An arginine on one strand of the target, a TonB C-terminal domain-containing protein from unclassified Candidatus Hydrogenedentes, sits among phenylalanines and aspartates of an antibody Fv. Nearby, valines and isoleucines lead toward a helical surface that mixes leucines with charged residues. The structures and binding outcomes here are all predictions, with no affinity measurements behind them.

Target: MARTPVRAERSEAKIVERLPTELDVWGSLVQRKVERLWVVPGGIALDAEETTAEVSFVVDRDGNLVGDPIIIKHASDLRLGESGLRAILLAAPFPPLPESFARSQQRVVYGFSLHR

Starting Fv: VH: DVQLQESGPSLVKPSQTLSLTCSVTGDLSRFNYLSWIRKFPGNRLEYMGYVFFDGDTFYNPSLKSRISITRDTSKNQYYLDLNSVTTEDTATYYCANSSLEYWGQGTLVTVSA VL: DIVLTQSPATLSVTPGNSVSLSCRASQSVFIFLHWYQQKSHESPRLLIKFASKLESGIPSRFSGSGSGTDFTLSINSVETEDFGMYFCQQTFSPPMTFGGGTKLEIK

The predicted pose of the binder on its target:
């Protein structure tokens, strides 16, 4: 007996690896920008409570991407990761890192999730 | 504006570990992770893996049980170790930055008894 | 792994003429396809990112097009410095993979 695909009821885009504490405000600004630019793909069927794709990228002190973002984890439907990667590219440049932040670059791992 | 240079032995015997070093100099503000790529005889390129500046790695599944990519942050050097080599590992080995904008000149490693 | 098939394997051209090189992916890579040039005794050089974005410092006679599974690198009015190998690469799905290459040679 074939199961009917279940549609997502909720979508979420957020930073999934903890940032240094001094980047809490910066991280919130990044999330706000990415959330507004993420076009959630329609018609993705869920076979679990949640499906997630993850994108890794690096930002310099001025908010520019260093190198290209990389999808490091795909969901079963590859369109989820594609949409997330596209959102990161569109969101660049990001807000500058705080002047008080000691490092010149910061890696971000961003999750794009659909929930039942 | 970033310079990468591979170094290591040009000849390795089968069953040994191939070990290479990539030295990175120049404007490191454009540098976030280091990749290893190899080119086989016949011009086939294979992406081997990378290491981020924070130590996280990715390895091509075809090599995962044999490959290790590491870094010495005090020297700006990156290392490739490939265990249990065979003659099929004969290739030119390159290191490159994350977006493959900057490549080392490559070093030919021959695996031969 | 995503297989990238480049054609033709060899392309002979008289300088001044235009050429197109093909890269076909075994499944959609959307726009996450990049082009490299490798001349004899040199390392690869990035030409185009994201199917169509020309890299800084690359002559405007180079252009890229396509999305999904079919991609084209075009060279308008080939110059003698353009001869060498051309590779496509996808960065959509790990592991990243390269095409088998097209050799551009003088006719």
């Amino acid at each position: 007996m074939a199961r009917t695909p279940v549609r997502a009821e909720r979508s979420e885009a957020k930073i999934v690896e903890r940032l240094p504490t001094e980047l809490d405000v910066w991280g919130s600004l990044v999330q706000r920008k990415v959330e507004r630019l993420w076009v959630v793909p329609g018609g993705i069927a869920l076979d679990a409570e949640e499906t997630t794709a993850e994108v890794s990228f690096v930002v310099d002190r001025d908010g520019n991407l260093v190198g290209d973002p990389i999808i490091i984890k795909h969901a079963s439907d590859l369109r989820l990761g594609e949409s997330g990667l596209r959102a990161i590219l569109l969101a660049a440049p990001f807000p500058p890192l705080p002047e008080s932040f000691a490092r010149s670059q910061q890696r971000v791992v961003y999750g794009f999730s659909l929930h039942r | 504006d970033v310079q990468l240079q591979e170094s290591g032995p040009s000849l390795v015997k089968p069953s040994q570990t191939l070990s290479l070093t990539c030295s990175v100099t120049g404007d490191l503000s454009r540098f976030n992770y280091l990749s290893w790529i190899r080119k086989f005889p016949g011009n086939r390129l294979e992406y081997m893996g990378y290491v981020f500046f924070d130590g996280d790695t990715f390895y091509n599944p075809s090599l995962k049980s044999r490959i290790s990519i590491t870094r010495d942050t005090s020297k700006n050097q990156y290392y490739l170790d490939l265990n249990s080599v065979t003659t099929e590992d004969t290739a030119t080995y390159y290191c490159a930055n994350s977006s493959l904008e900057y490549w080392g000149q490559g070093t030919l490693v021959t695996v031969s008894a | 792994d995503i297989v990238l098939t480049q054609s033709p394997a060899t392309l002979s051209v008289t300088p001044g003429n235009s050429v197109s090189l093909s890269c076909r992916a075994s499944q959609s890579v959307f726009i996450f396809l990049h082009w490299y040039q490798q001349k004899s005794h040199e390392s690869p050089r990035l030409l185009i990112k994201f199917a169509s974005k020309l890299e800084s410092g690359i002559p405007s006679r180079f252009s890229g097009s396509g999305s999904g599974t079919d991609f084209t690198l075009s060279i308008n009015s080939v110059e003698t410095e353009d001869f060498g190998m051309y590779f496509c690469q996808q960065t959509f799905s790990p592991p990243m993979t390269f095409g088998g290459g097209t050799k551009l040679e003088i006719k």

H: and L: mark the antibody's heavy and light chains, numbered sequentially along each chain; target residues have no prefix. Each design is built from, and compared with, the incumbent, the best design so far.

## Design 1: L:F30H

L:Phe30, in CDR-L1, rests against the helical residues Arg79 and Glu82. Histidine is predicted to diminish binding sharply. No reliable pose emerges, perhaps because the smaller, polar ring covers their side-chain carbons poorly.

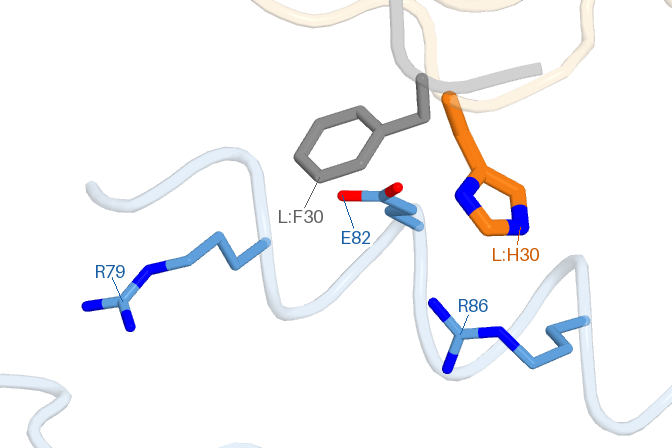
L:F30H beside Arg79, Glu82 and Arg86, with the old side chain gray, the new one orange and target residues blue. Throughout, dashed lines are the polar contacts of just the one model drawn; the text goes by what most predictions agree on, which may be fewer bonds.

## Design 2: H:R30N and L:F50W

H:Arg30 in CDR-H1 grazes Val66 and Gln105, while L:Phe50 in CDR-L2 lies against Asp68. The modelled interaction gets weaker. Asparagine keeps the faint contacts and tryptophan meets Leu89 instead, which doesn't clearly explain the loss.

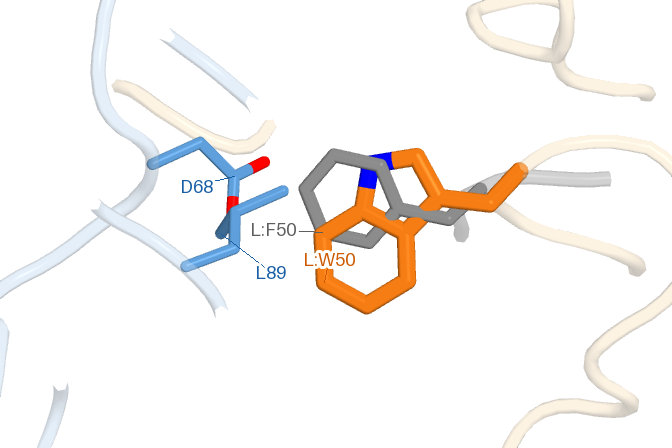
L:F50W with Asp68 and Leu89.

## Design 3: H:F31S

H:Phe31, in CDR-H1, only brushes Val66 and Gln105. The serine version is predicted to bind much worse and cannot be placed confidently. Such marginal contacts don't account for this; the hydrophobic side chain may support its own loop.

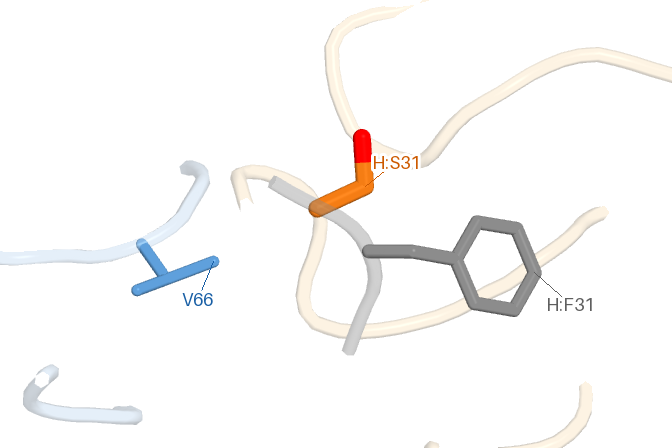
H:F31S near Val66.

## Design 4: H:F53W and L:F92S

H:Phe53 in CDR-H2 touches Val58 and Arg107. L:Phe92 in CDR-L3 nestles among Ile71, His74, Leu78 and Glu82, with a backbone hydrogen bond to His74. The pair is computed to be highly unfavorable, leaving no dependable pose. Serine may leave that niche empty, or tryptophan may crowd Arg107.

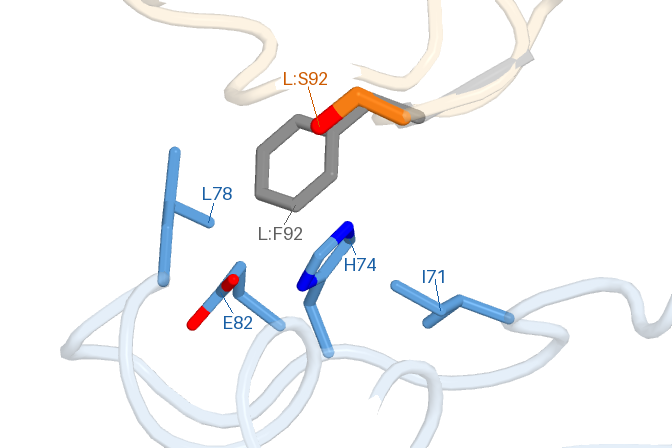
L:F92S, laid onto the incumbent's pose, with Ile71, His74, Leu78 and Glu82.

## Design 5: H:S98R and L:F32L

H:Ser98 in CDR-H3 just reaches Gly67, and L:Phe32 in CDR-L1 leans on Glu82 and Leu85. The modelled interaction gets far weaker, and the binding geometry is uncertain. Arginine could be too bulky beside the target's loop, while leucine could cover less of the helix.

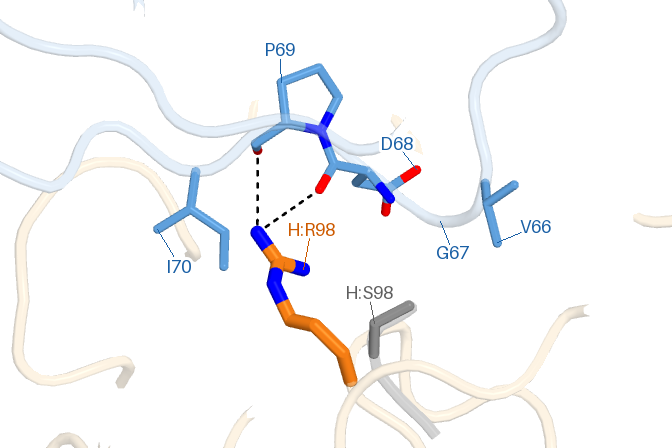
H:S98R beside the stretch from Val66 to Ile70.

## Design 6: H:F31H

H:Phe31, on the fringe of Val66 and Gln105, now becomes histidine. This is predicted to diminish binding, though less than serine does. The light contacts persist, suggesting that a polar ring only partly replaces a hydrophobic support.

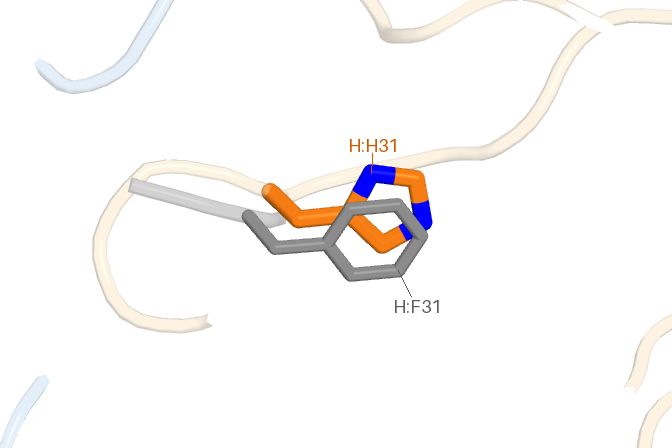
H:F31H, with no target residue close enough to draw.

## Design 7: H:F52L and L:F92N

H:Phe52 in CDR-H2 presses against Val58 and Arg107, and L:Phe92 fills the niche by His74. This design is predicted to bind far worse, with no trustworthy pose. Either lost ring could be responsible.

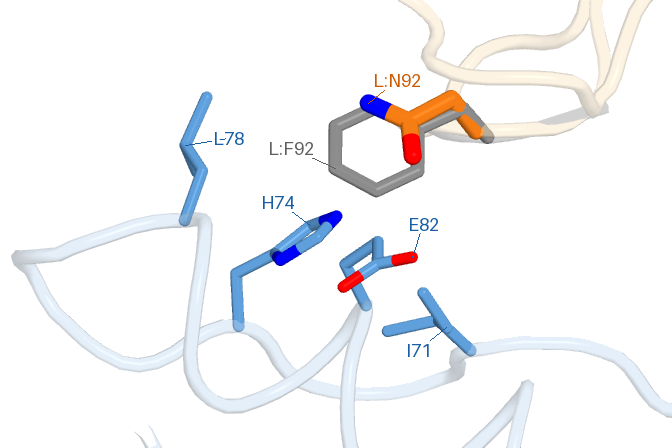
L:F92N, superimposed on the incumbent's pose, with Ile71, His74, Leu78 and Glu82.

## Design 8: L:F30R

Arginine replaces the L:Phe30 ring that lies across Arg79 and Glu82. The mutation is computed to be strongly unfavorable, and the complex is unresolved. Arginine might pair with Glu82, but it also faces Arg79's like charge. Together with the histidine result, this suggests a preference for a nonpolar surface.

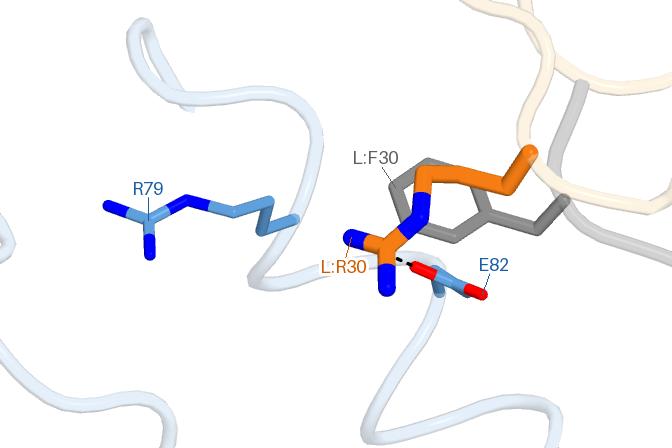
L:F30R with Arg79 and Glu82.

## Design 9: H:F52I

H:Phe52, which contacts Val58 and Arg107, changes alone this time. The modelled interaction gets much weaker, without a credible pose. Hydrophobicity alone seems insufficient: a flat aromatic ring can lie along an arginine as branched isoleucine cannot.

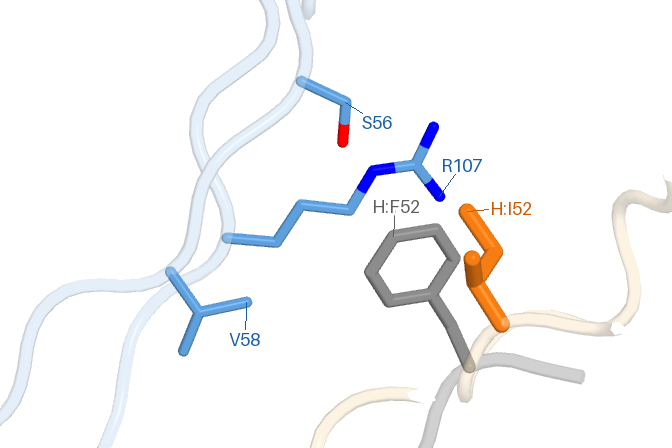
H:F52I with Ser56, Val58 and Arg107.

## Design 10: H:R30G and L:F50L

H:Arg30 skims Val66 and Gln105, and L:Phe50 contacts Asp68. Together the mutations are predicted to diminish binding greatly, and no firm placement results. Glycine may loosen CDR-H1, or leucine may be a poor substitute for the ring.

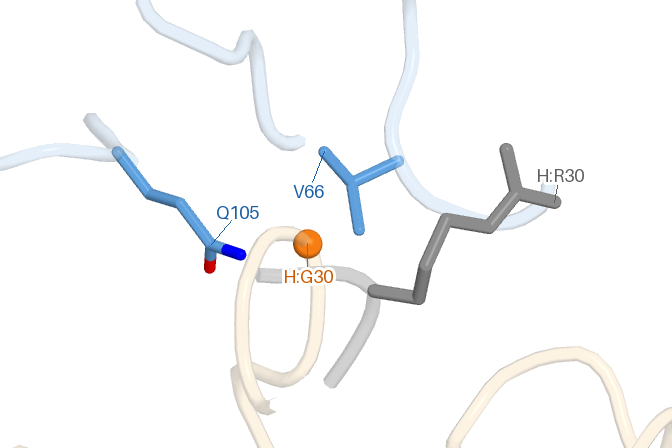
H:R30G, laid onto the incumbent's pose, with Val66 and Gln105.

## Design 11: H:S29I and L:F92L

H:Ser29 in CDR-H1 makes a backbone hydrogen bond to Gln105, while L:Phe92 sits between Ile71 and the helix. The result is predicted to bind much worse, and its pose is unreliable. Every replacement of L:Phe92 accompanies a large loss, which implicates the ring, although each comes with another mutation.

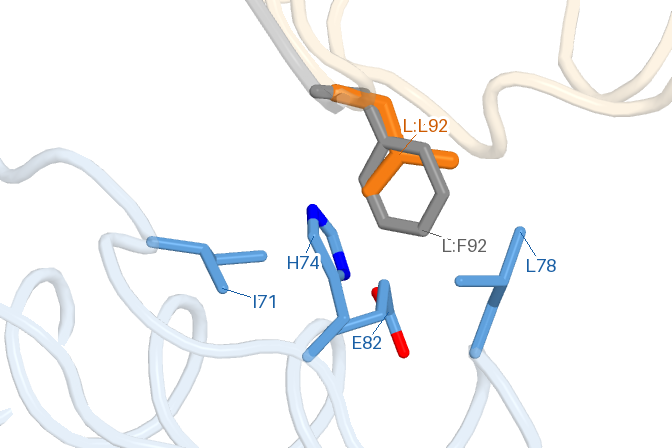
L:F92L among Ile71, His74, Leu78 and Glu82.

## Design 12: H:N32F and L:F50Y

H:Asn32 in CDR-H1 tucks against Val58 and Val66 and hydrogen-bonds to the Val66 backbone; L:Phe50 touches Asp68. The combination is computed to be unfavorable. Tyrosine hydrogen-bonds to Asp68 and reaches Leu89, but H:Phe32 holds no lasting target contact. Losing the grip on Val66 plausibly outweighs any gain.

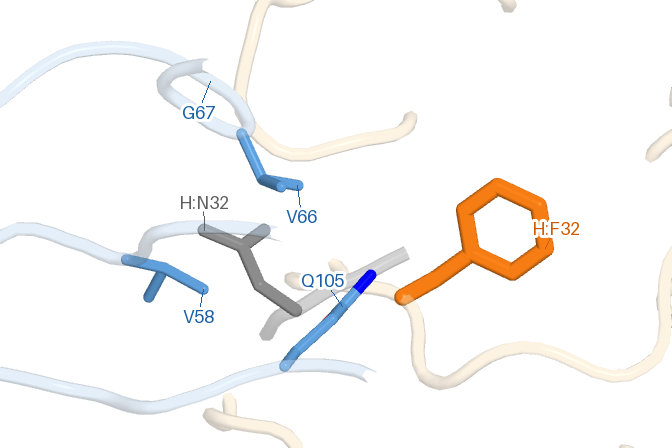
H:N32F with Val58, Val66, Gly67 and Gln105.

## Design 13: L:P94L

L:Pro94, in CDR-L3, scarcely reaches Ile71 and His74. Leucine is predicted to boost binding, making this the incumbent. It settles against Ile70 and Ile72, and elsewhere H:Asp54 adds packing to its salt bridge with Arg107. The longer side chain probably buries hydrophobic strand surface that proline leaves exposed.

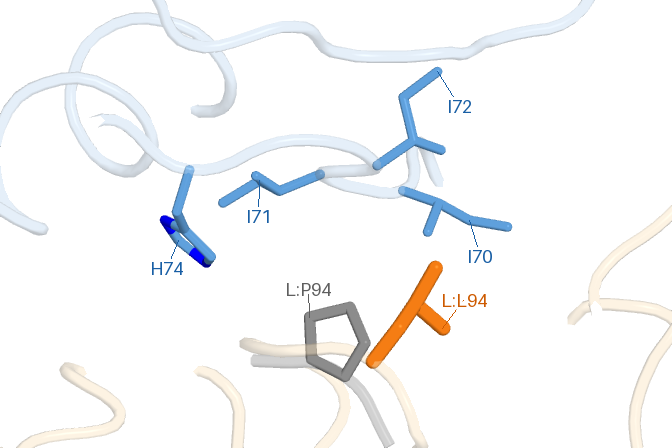
L:P94L with Ile70, Ile71, Ile72 and His74.

## Design 14: H:R30K and H:N32S

In the new incumbent, H:Arg30 grazes Asp60 and Val66, while H:Asn32 still holds Val58 and Val66. The modelled interaction gets stronger, and both mutations carry forward. Lysine brushes Val66; serine retains the valine contacts and the bond to the Val66 backbone. A smaller polar residue may fit more easily, but the similar contacts don't reveal which mutation helps.

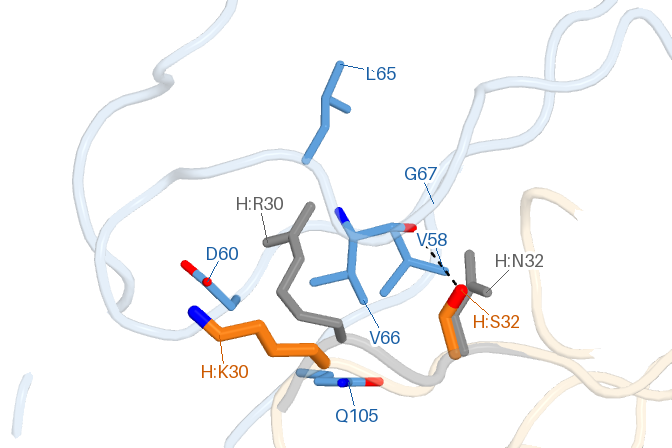
H:N32S and H:R30K with target residues including Val58, Asp60, Val66 and Gln105.

## Design 15: H:F31I and L:S93V

H:Phe31 now makes a backbone hydrogen bond to Gln105, and L:Ser93 in CDR-L3 lightly touches His74. This design is predicted to bind better and becomes the incumbent. The contacts stay the same, so they offer no explanation. Isoleucine fits the idea of a hydrophobic support in CDR-H1, though valine could supply the gain.

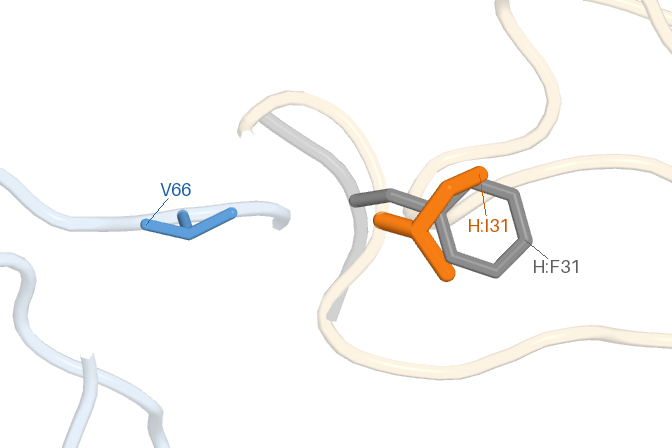
H:F31I near Val66.

## Design 16: H:S29H

Histidine replaces H:Ser29, with its backbone hydrogen bond to Gln105. Predicted binding is essentially unchanged, so the incumbent stays. The bond survives, presumably because it doesn't require the serine side chain.

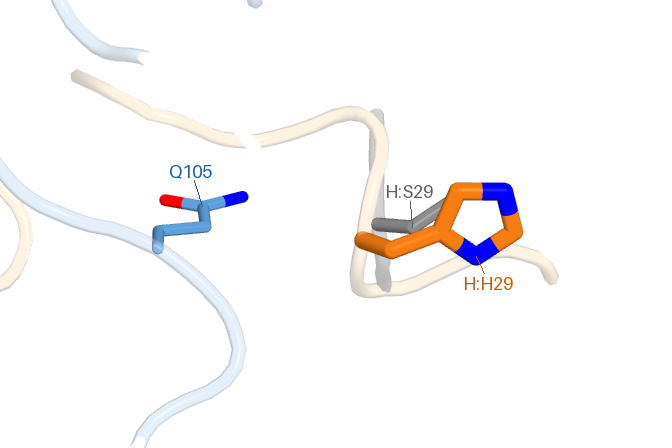
H:S29H with Gln105.

## What the target wants

Design 15 is the overall best, carrying L:P94L, H:R30K, H:N32S, H:F31I and L:S93V. It has a confidently modelled interface and is predicted to bind far better than the starting Fv.

Final Fv: VH: DVQLQESGPSLVKPSQTLSLTCSVTGDLSKISYLSWIRKFPGNRLEYMGYVFFDGDTFYNPSLKSRISITRDTSKNQYYLDLNSVTTEDTATYYCANSSLEYWGQGTLVTVSA VL: DIVLTQSPATLSVTPGNSVSLSCRASQSVFIFLHWYQQKSHESPRLLIKFASKLESGIPSRFSGSGSGTDFTLSINSVETEDFGMYFCQQTFVLPMTFGGGTKLEIK

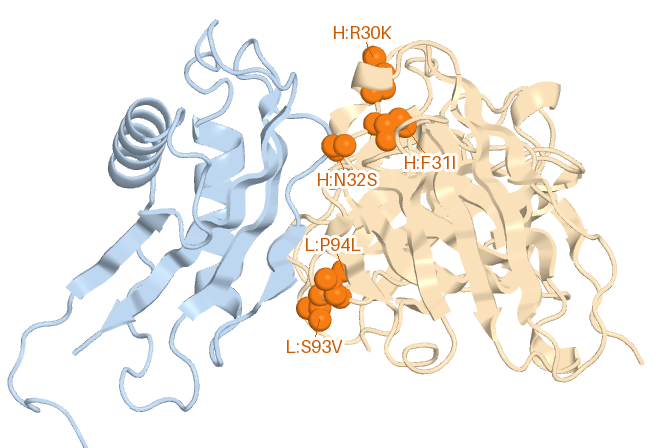
The final complex, with the target pale blue, the binder pale orange and side chains that differ from the start as orange spheres.

The predictions favor aromatic rings against both Arg107 and the helix. Single mutations support keeping H:Phe52 and L:Phe30. The case for L:Phe92, L:Phe32, H:Phe53 and L:Phe50, which ends up against Leu89, rests on paired mutations. Salt bridges from H:Asp54 and H:Asp56 to Arg107, and from L:Lys49 to Asp68, persist but go untested, as does the packing of H:Tyr33, H:Tyr50 and L:Met96 around Ile70.

They also favor a hydrophobic side chain long enough to reach Ile70 and Ile72, as L:Leu94 is. Less certainly, CDR-H1 does best with a hydrophobic residue like H:Ile31 next to a small hydrogen-bonding one like H:Ser32, which engages the Val66 backbone. The changes to avoid, by these predictions, are polar residues at H:31, bulk at H:32, and trading the interface's phenylalanines for polar, charged or aliphatic side chains.